Engineer: The target is a serine hydrolase domain-containing protein from the sordariomyceta fungi, possibly just one domain of it. Its sequence is: MRKFLCLPGALTNAQTMRIQMGPIVNELESDKSAVFYFTEGVIEENPPEDISPWFGNPPHLRFFKYEAGVEPLTILNGLRDFEHDGSPEEAMREFLGDDSAPLRQDVRRMLDDLCRTIEEHGPFYGVIGYSEGATVASTLLVDDLKRRRLEGLGSSFQCAIFFAGWPPLATEGKNTLLLSDETGEIITIPTFHVVGASDPYLPGCMALYNICDSDVAEMFDHGKGHMIPRDAVTVKELSSALRGFLEGVDGRLH

The starting binder is a nanobody: QVQLVESGGGLVQPGGSLRLSCAASGRTFLALMINWVRQPPGKGLEWVSGIGAYYKKSVYADSVEGRFTIIRDNDKKMVYLQMTSLKTEDTAVYYCAKDNRKFARPPTDLESEGQGTQVTVSS

This is the structural model for those sequences.
């Protein structure tokens, strides 16, 4: 049975993500397609006052913090209208600007904590991330590949599933994010991308999709906003698509 | 899977205008580049225009550049071909076609899948 490490969105927690994923978890556990291990960050931060109901019950946790006064959560209008001839990558650079850097110490601690979780509760077949948790998941994947290459090994994970995700954080240098027009397609394991066409952060989802190997990346557009789908019809369709994706990942392991 | 359905063809005089529509269904539209191709009477398929996955980067065949505009509406899952200054040589069945590539560029192989929509430019 495939075991997944699940990483929640900013200012939520493991229990909140378990609830958000409830219908999908029920579908995939019922036929023994997957089991799920939910974790959370250790940094407590109160949600912005005007949107605090969106983050559910306390504790409100995240894996890392941005420098003060600059972060994606303070920009509620999305990047839906691109006026660029360019790409999601250019939109992400414009959206974040020069002063939207995560605290590097938090990112290093986050990666170390996740490695300990993997040692204690693993092995994991794959990683799942929602929103900021997808940024964490993709950052973990890039770091895992770097570490494993030094030991002559392949990835610790067979696949990844991203709900409403953003590109990985850079762990060195001056850039905030890793973006495919600079890096190419550096996430080389199979990936499954659940996005919403009405999501204000859709450019980030597309930038994440673009940094993943296009031969093994799949997409599911539920048509709605920044969310994990919960309605019965969409969940049935999504679960069926996920089963097919996972069967394809199993085929690669031969 | 995505399915594409063309519409909006018709009879128009030289110098006239017409807008073709390509309606998409399915869950992968945002990841796909969409092309317009056409088949003039008695000829093979000819590439007309393409628009990149998700966003507005577009490319055109030399024969239509400056006269045709390809437009993508991701909310409605629609791609349009706005045709102006139409000429008799634009007479063809027009098809929209998916392409798995992320960036708009002329395709190397041309295929059509749907029924197409007839455009006739004549006096």
């Amino acid at each position: 049975m495939r075991k997944f490490l699940c990483l929640p969105g900013a200012l939520t927690n493991a229990q909140t993500m378990r609830i958000q994923m409830g219908p999908i978890v029920n579908e995939l556990e019922s036929d023994k397609s997957a089991v799920f291990y939910f974790t959370e960050g250790v940094i407590e931060e109160n949600p912005p006052e005007d949107i605090s109901p969106w983050f559910g019950n306390p504790p409100h946790l995240r894996f890392f913090k941005y420098e003060a006064g600059v972060e994606p959560l303070t920009i509620l209008n999305g990047l839906r209208d691109f006026e660029h001839d360019g790409s999601p990558e250019e939109a992400m650079r414009e959206f974040l600007g020069d002063d939207s850097a995560p605290l590097r110490q938090d990112v290093r601690r986050m990666l170390d904590d996740l490695c300990r979780t993997i040692e204690e509760h693993g092995p994991f077949y794959g990683v799942i991330g929602y929103s900021e948790g997808a940024t964490v998941a993709s950052t973990l994947l890039v770091d895992d590949l770097k570490r494993r290459r030094l030991e002559g090994l392949g990835s610790s994970f067979q696949c990844a599933i991203f709900f409403a995700g953003w590109p990985p954080l850079a762990t060195e240098g001056k850039n905030t994010l890793l973006l495919s027009d600079e890096t190419g397609e550096i996430i080389t394991i199979p990936t499954f991308h659940v996005v919403g066409a009405s999501d204000p952060y859709l450019p980030g989802c597309m930038a994440l999709y673009n940094i993943c190997d296009s031969d093994v990346a799949e997409m599911f557009d539920h048509g709605k906003g920044h969310m994990i789908p919960r309605d019965a019809v969409t969940v049935k369709e999504l679960s069926s698509a996920l089963r097919g994706f996972l069967e394809g990942v199993d085929g690669r392991l031969h | 899977q995505v399915q594409l359905v063309e519409s909006g063809g018709g009879l128009v005089q030289p110098g006239g205008s017409l807008r073709l529509s390509c309606a998409a269904s399915g869950r992968t539209f945002l990841a796909l580049m969409i092309n317009w191709v056409r088949q003039p009477p008695g000829k093979g398929l000819e590439w007309v225009s393409g628009i990149g996955a998700y966003y507005k980067k577009s490319v055109y065949a030399d024969s239509v550049e400056g006269r045709f505009t390809i437009i993508r509406d991701n909310d409605k899952k629609m791609v349009y071909l706005q045709m102006t200054s139409l000429k008799t040589e634009d007479t063809a069945v027009y098809y929209c076609a998916k392409d798995n590539r992320k960036f708009a560029r002329p395709p190397t192989d041309l295929e059509s899948e749907g029924q197409g929509t007839q455009v006739t430019v004549s006096s």

Where does it sit?

Analyst: All structures and binding outcomes here come from a prediction model, with nothing measured experimentally. Numbering is sequential along each chain, not by an antibody scheme.

The target's site includes a strand carrying Met219, Phe220 and Asp221, a largely hydrophobic helical surface with Leu202, Met206 and Tyr209, and a patch around Pro88. Acidic residues such as Glu185, Asp215 and Glu237 also line it. All three of the nanobody's binding loops, CDR1, CDR2 and CDR3, make contact.

Engineer: What does serine in place of the binder's Thr28 do?

Analyst: The modelled interaction gets stronger, and this variant becomes the current lead. Either residue at this CDR1 position only grazes target Met219. Serine keeps the hydroxyl and drops a methyl group, but the contacts don't explain the gain.

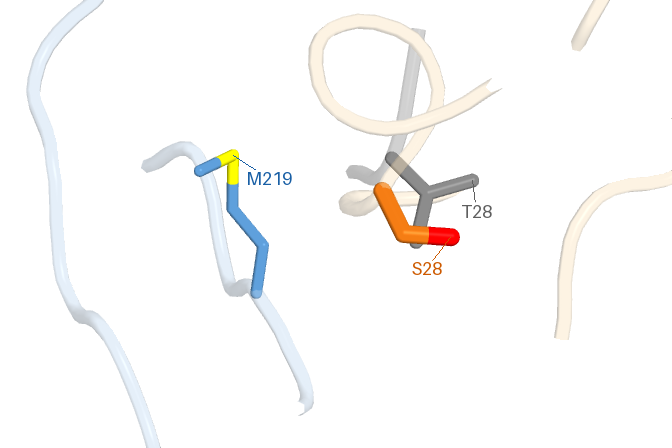
Serine in place of Thr28 beside target Met219, with the old side chain gray, the new one orange and the target's residues blue. Throughout, dashed lines are the polar contacts of just the one model drawn; the discussion ignores those that don't recur across predictions.

Engineer: How about glutamate in place of Arg27, isoleucine in place of Tyr54 and asparagine in place of Tyr55?

Analyst: That is predicted to diminish binding sharply. In the current lead, Arg27 of CDR1 lies against target Phe220, forms a salt bridge with Glu237 and hydrogen-bonds to the backbone of Asp221. In CDR2, Tyr54 covers target Pro88, Leu202 and Met206, while Tyr55 rests on Ser87 and Pro88. The variant cannot be placed reliably. Charge repulsion and lost aromatic packing are both plausible causes.

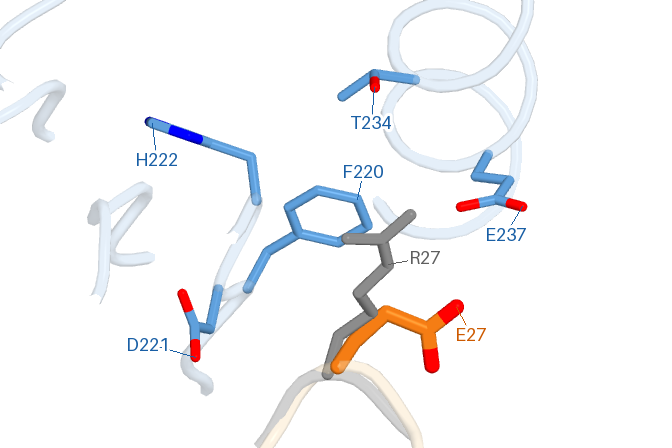
Glutamate in place of Arg27, with target Phe220, Asp221 and Glu237.

Engineer: And phenylalanine in place of Arg27?

Analyst: The modelled interaction gets far weaker, with no dependable pose. Phenylalanine offers a packing surface but cannot pair with target Glu237 or donate side-chain hydrogen bonds. This single edit suggests that arginine's polar tip matters.

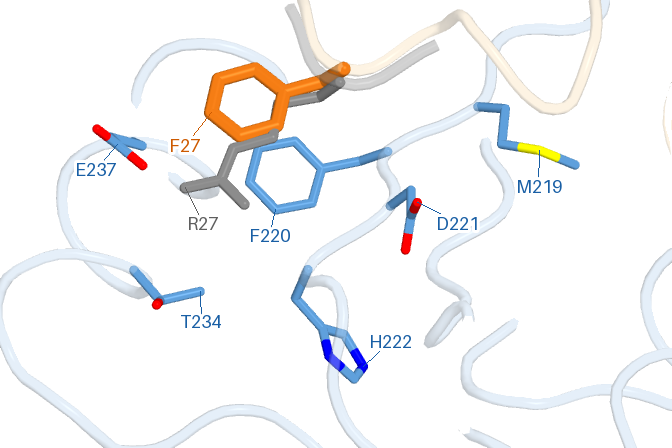
Phenylalanine in place of Arg27, with target Phe220, Asp221 and Glu237.

Engineer: What about methionine in place of Ile34, lysine in place of Asn100 and lysine in place of Arg101?

Analyst: Together they are predicted to boost binding, and all three join the current lead. None of these positions holds a steady target contact before or after. Position 34 lies at the end of CDR1 and the others in CDR3. Extra positive charge may suit the acidic site, but no one edit can take the credit.

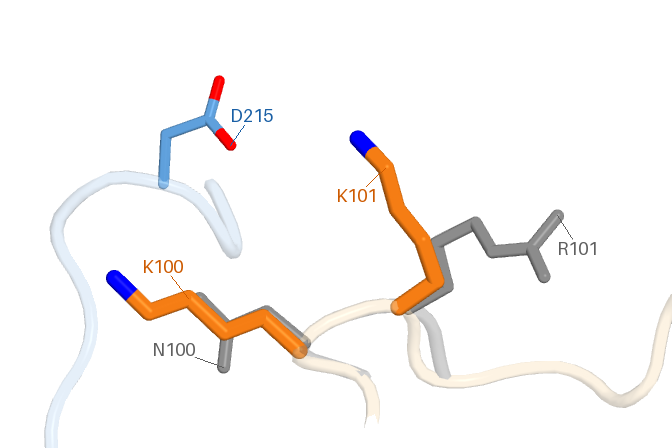
Lysines in place of Asn100 and Arg101, with target Asp215.

Engineer: What happens with arginine in place of Lys102?

Analyst: Predicted binding is about the same, so lysine stays. Both residues reach from CDR3 to form a salt bridge with target Glu185, hydrogen-bond to the backbone of Tyr209, Asn210 and Cys212, and press against Tyr209, Asn210 and Ser214. Either long, positive side chain appears to serve.

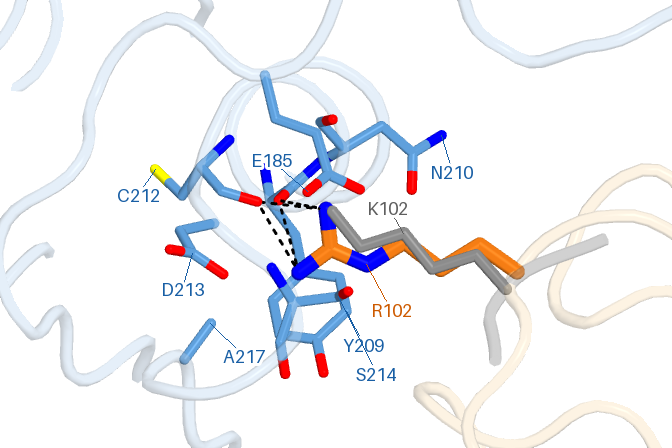
Arginine in place of Lys102, with target Glu185, Tyr209, Asn210, Cys212 and Ser214.

Engineer: And glycine in place of Ala31, aspartate in place of Met33 and serine in place of Ala53?

Analyst: The modelled interaction holds roughly level, and the current lead stands. Ala31's packing against target Tyr209 and Met219 gives way to a hydrogen bond from glycine's backbone to Tyr209. Binder position 33 still has no steady contact, and Ser53 newly brushes target Met206. Meanwhile, Lys102 loses its hydrogen bond to the backbone of target Asn210, so small gains and losses may cancel.

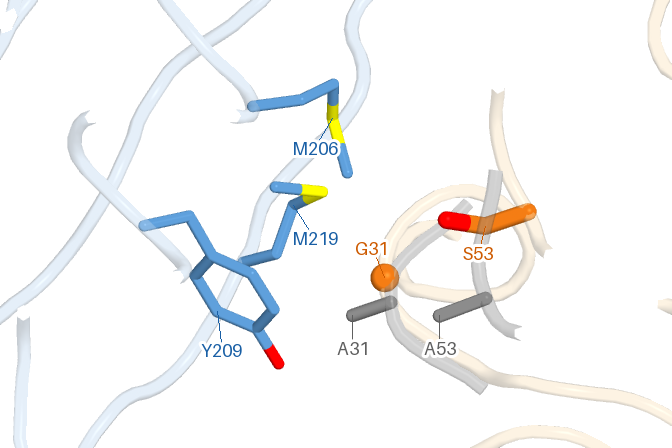
Glycine in place of Ala31 and serine in place of Ala53, with target Met206, Tyr209 and Met219.

Engineer: How does the binder fare with leucine in place of Ser28, aspartate in place of Tyr55 and leucine in place of Lys102?

Analyst: Predicted binding falls steeply, and the pose becomes uncertain. Leucine cannot reproduce Lys102's salt bridge or hydrogen bonds, and aspartate lacks the ring that rests on target Ser87 and Pro88. Position 28 also gains bulk near target Met219. Any of these could contribute.

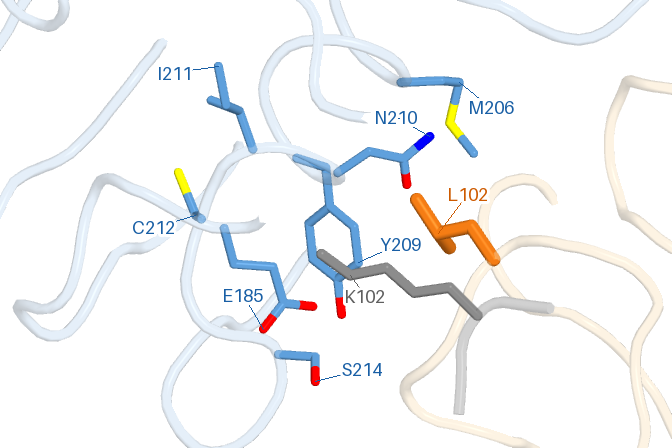
Leucine in place of Lys102, with target Glu185, Tyr209, Asn210 and Cys212.

Engineer: What about glycine in place of Leu30, valine in place of Ala31 and proline in place of Lys102?

Analyst: The modelled interaction gets much weaker, without a trustworthy placement. The current lead's Leu30 nestles against target Ala197, Leu202 and Asp221, and glycine has no side chain to fill that space. Valine might crowd target Tyr209 and Met219, while proline removes lysine's charge and constrains CDR3. Their effects cannot be separated.

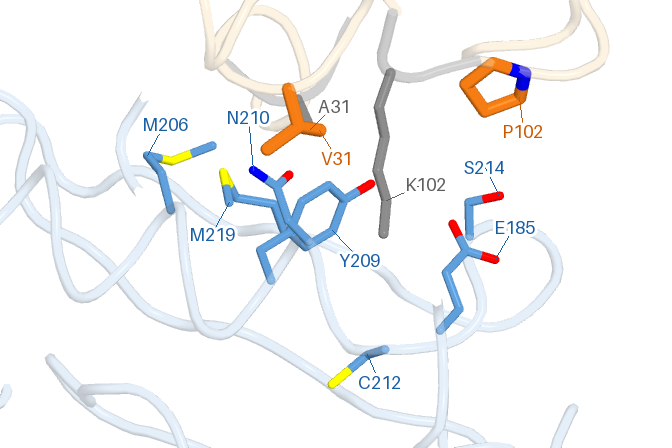
Proline in place of Lys102 and valine in place of Ala31, laid onto the earlier design's pose, with target Glu185, Tyr209 and Met219.

Engineer: What does leucine in place of Tyr54 do?

Analyst: It leaves predicted binding essentially unchanged, so tyrosine stays. Leucine loses the contact with target Pro88 but keeps those with Leu202, Pro203 and Met206. In this design, hydrophobic packing on that helix seems sufficient without a ring or hydroxyl.

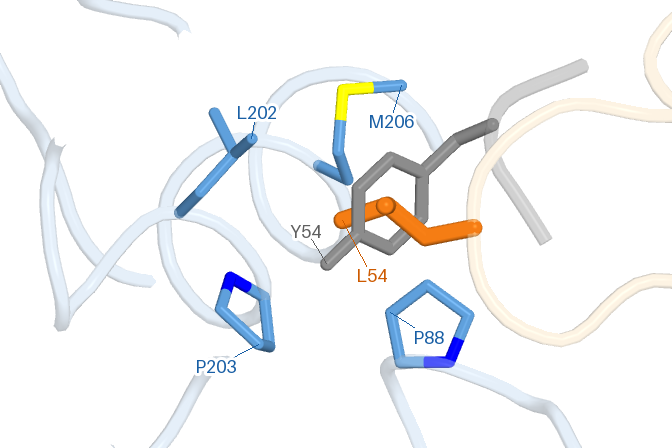
Leucine in place of Tyr54, with target Pro88, Leu202, Pro203 and Met206.

Engineer: And aspartate in place of Arg27, valine in place of Ser28 and asparagine in place of Leu30?

Analyst: These are predicted to diminish binding greatly. No reliable pose emerges, so the reasons are inferred: aspartate would bring negative charge toward target Glu237, and asparagine would put a polar amide against Ala197 and Leu202. Valine's share is unknown.

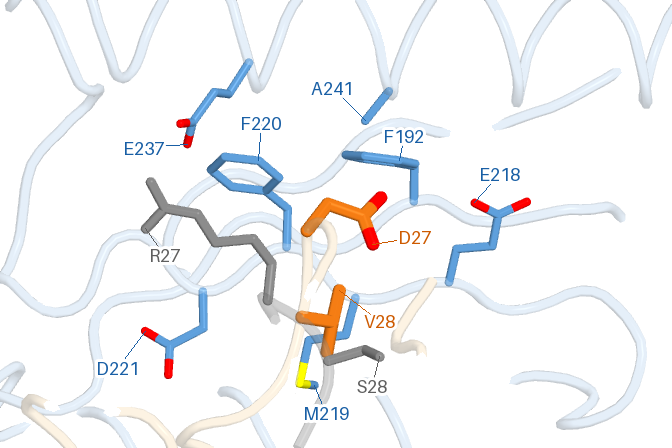
Aspartate in place of Arg27 and valine in place of Ser28, with target Met219, Phe220, Asp221 and Glu237.

Engineer: How about asparagine in place of Leu30, serine in place of Tyr55 and threonine in place of Lys102?

Analyst: The modelled interaction gets far weaker, and the binder's placement is unclear. The edits probably cost packing at positions 30 and 55, along with the salt bridge to target Glu185. Keeping Arg27 evidently does not compensate.

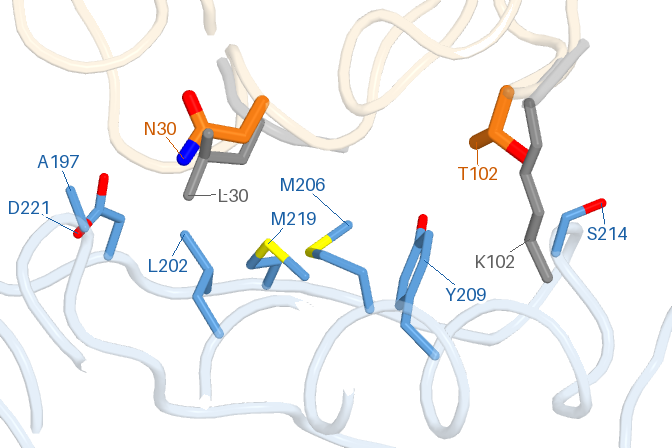
Threonine in place of Lys102 and asparagine in place of Leu30, laid onto the earlier design's pose, with target Ala197, Leu202, Tyr209 and Ser214.

Engineer: What happens with glycine in place of Ala31, glutamate in place of Gly52 and threonine in place of Ser58?

Analyst: The modelled interaction gets stronger, making this variant the current lead. Gly31 again trades packing for a backbone hydrogen bond to target Tyr209. Positions 52 and 58, in the CDR2 region, make no steady contact either way. Elsewhere, binder Tyr55 gains a hydrogen bond to the backbone of target Ser87, and Lys101 gains a salt bridge with target Asp215. The loops may settle differently, but Gly31 also appears in a neutral variant, so the credit belongs to the combination.

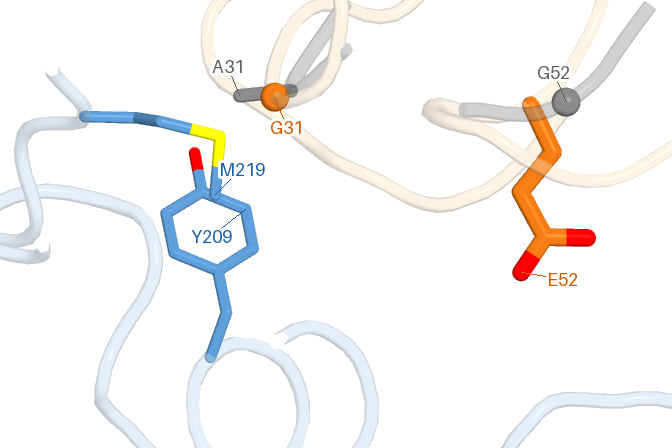
Glycine in place of Ala31 and glutamate in place of Gly52, with target Tyr209 and Met219.

Engineer: And lysine in place of Arg27, glycine in place of Ser28 and glutamate in place of Leu30?

Analyst: Predicted binding drops heavily, leaving no credible pose. Lysine keeps the charge but lacks arginine's broad hydrogen-bonding tip, glycine may loosen CDR1, and glutamate would set an acid beside target Asp221. Whether lysine alone is tolerated remains open.

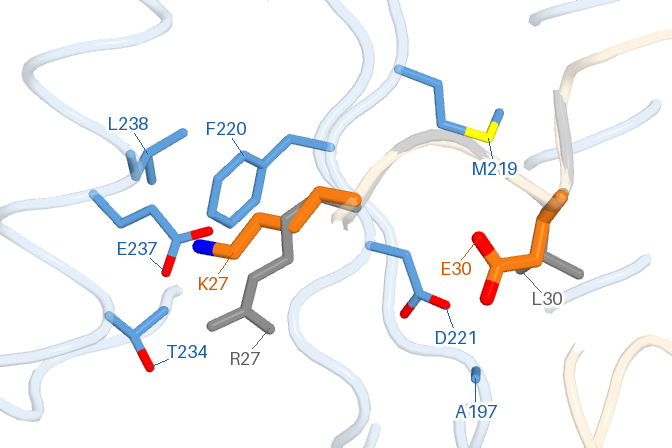
Lysine in place of Arg27 and glutamate in place of Leu30, laid onto the earlier design's pose, with target Ala197, Phe220, Asp221 and Glu237.

Engineer: What about isoleucine in place of Tyr54?

Analyst: It is predicted to diminish binding severely. Isoleucine still touches target Leu202 and Met206 but loses Pro88, and neighboring Tyr55 loses its hydrogen bond to target Ser87. Leucine also gives up Pro88 at little cost, so that loss alone is an unlikely explanation. Isoleucine branches next to the backbone and may disturb the loop, although the two edits are made on different leads.

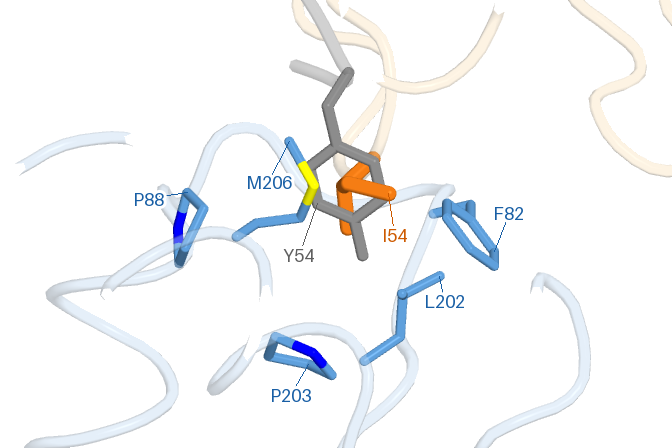
Isoleucine in place of Tyr54, with target Pro88, Leu202 and Met206.

Engineer: Which design comes out best overall?

Analyst: The current lead, carrying Ser28, Gly31, Met34, Glu52, Thr58, Lys100 and Lys101. Its predicted binding is far stronger than the starting design's, with moderate confidence in the interface. Its sequence is: QVQLVESGGGLVQPGGSLRLSCAASGRSFLGLMMNWVRQPPGKGLEWVSGIEAYYKKTVYADSVEGRFTIIRDNDKKMVYLQMTSLKTEDTAVYYCAKDKKKFARPPTDLESEGQGTQVTVSS

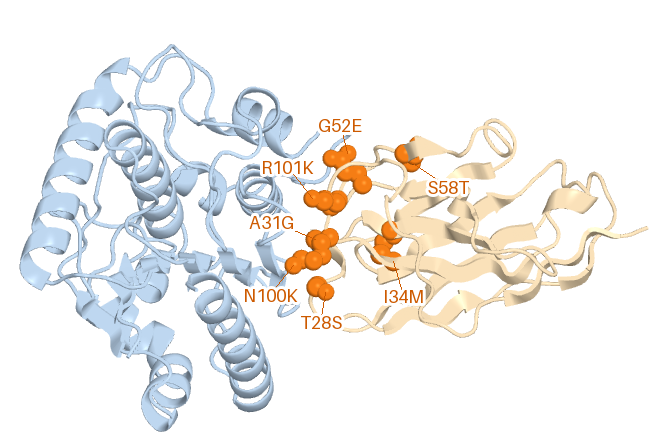
The whole final complex, with the target pale blue, the binder pale orange and side chains that differ from the start as orange spheres.

Engineer: So what does this target want from a binder?

Analyst: The predictions favor hydrophobic packing flanked by positive charge. Binder position 27 favors arginine, facing target Phe220, Asp221 and Glu237, and position 102 takes lysine or arginine for target Glu185. In the best design, Lys56 also pairs with target Asp85, while Lys100 and Lys101 engage target Asp215.

For packing, they favor Leu30 against target Ala197 and Leu202, tyrosine or possibly leucine at 54 against Leu202 and Met206, and Tyr55 along target Gly86 to Pro88. Small residues suit binder positions 28 and 31.

They argue against phenylalanine at 27 and isoleucine at 54. With less certainty, because the evidence comes from combined edits, they also disfavor acids at 27, glycine or polar residues at 30, small polar residues at 55 and uncharged residues at 102.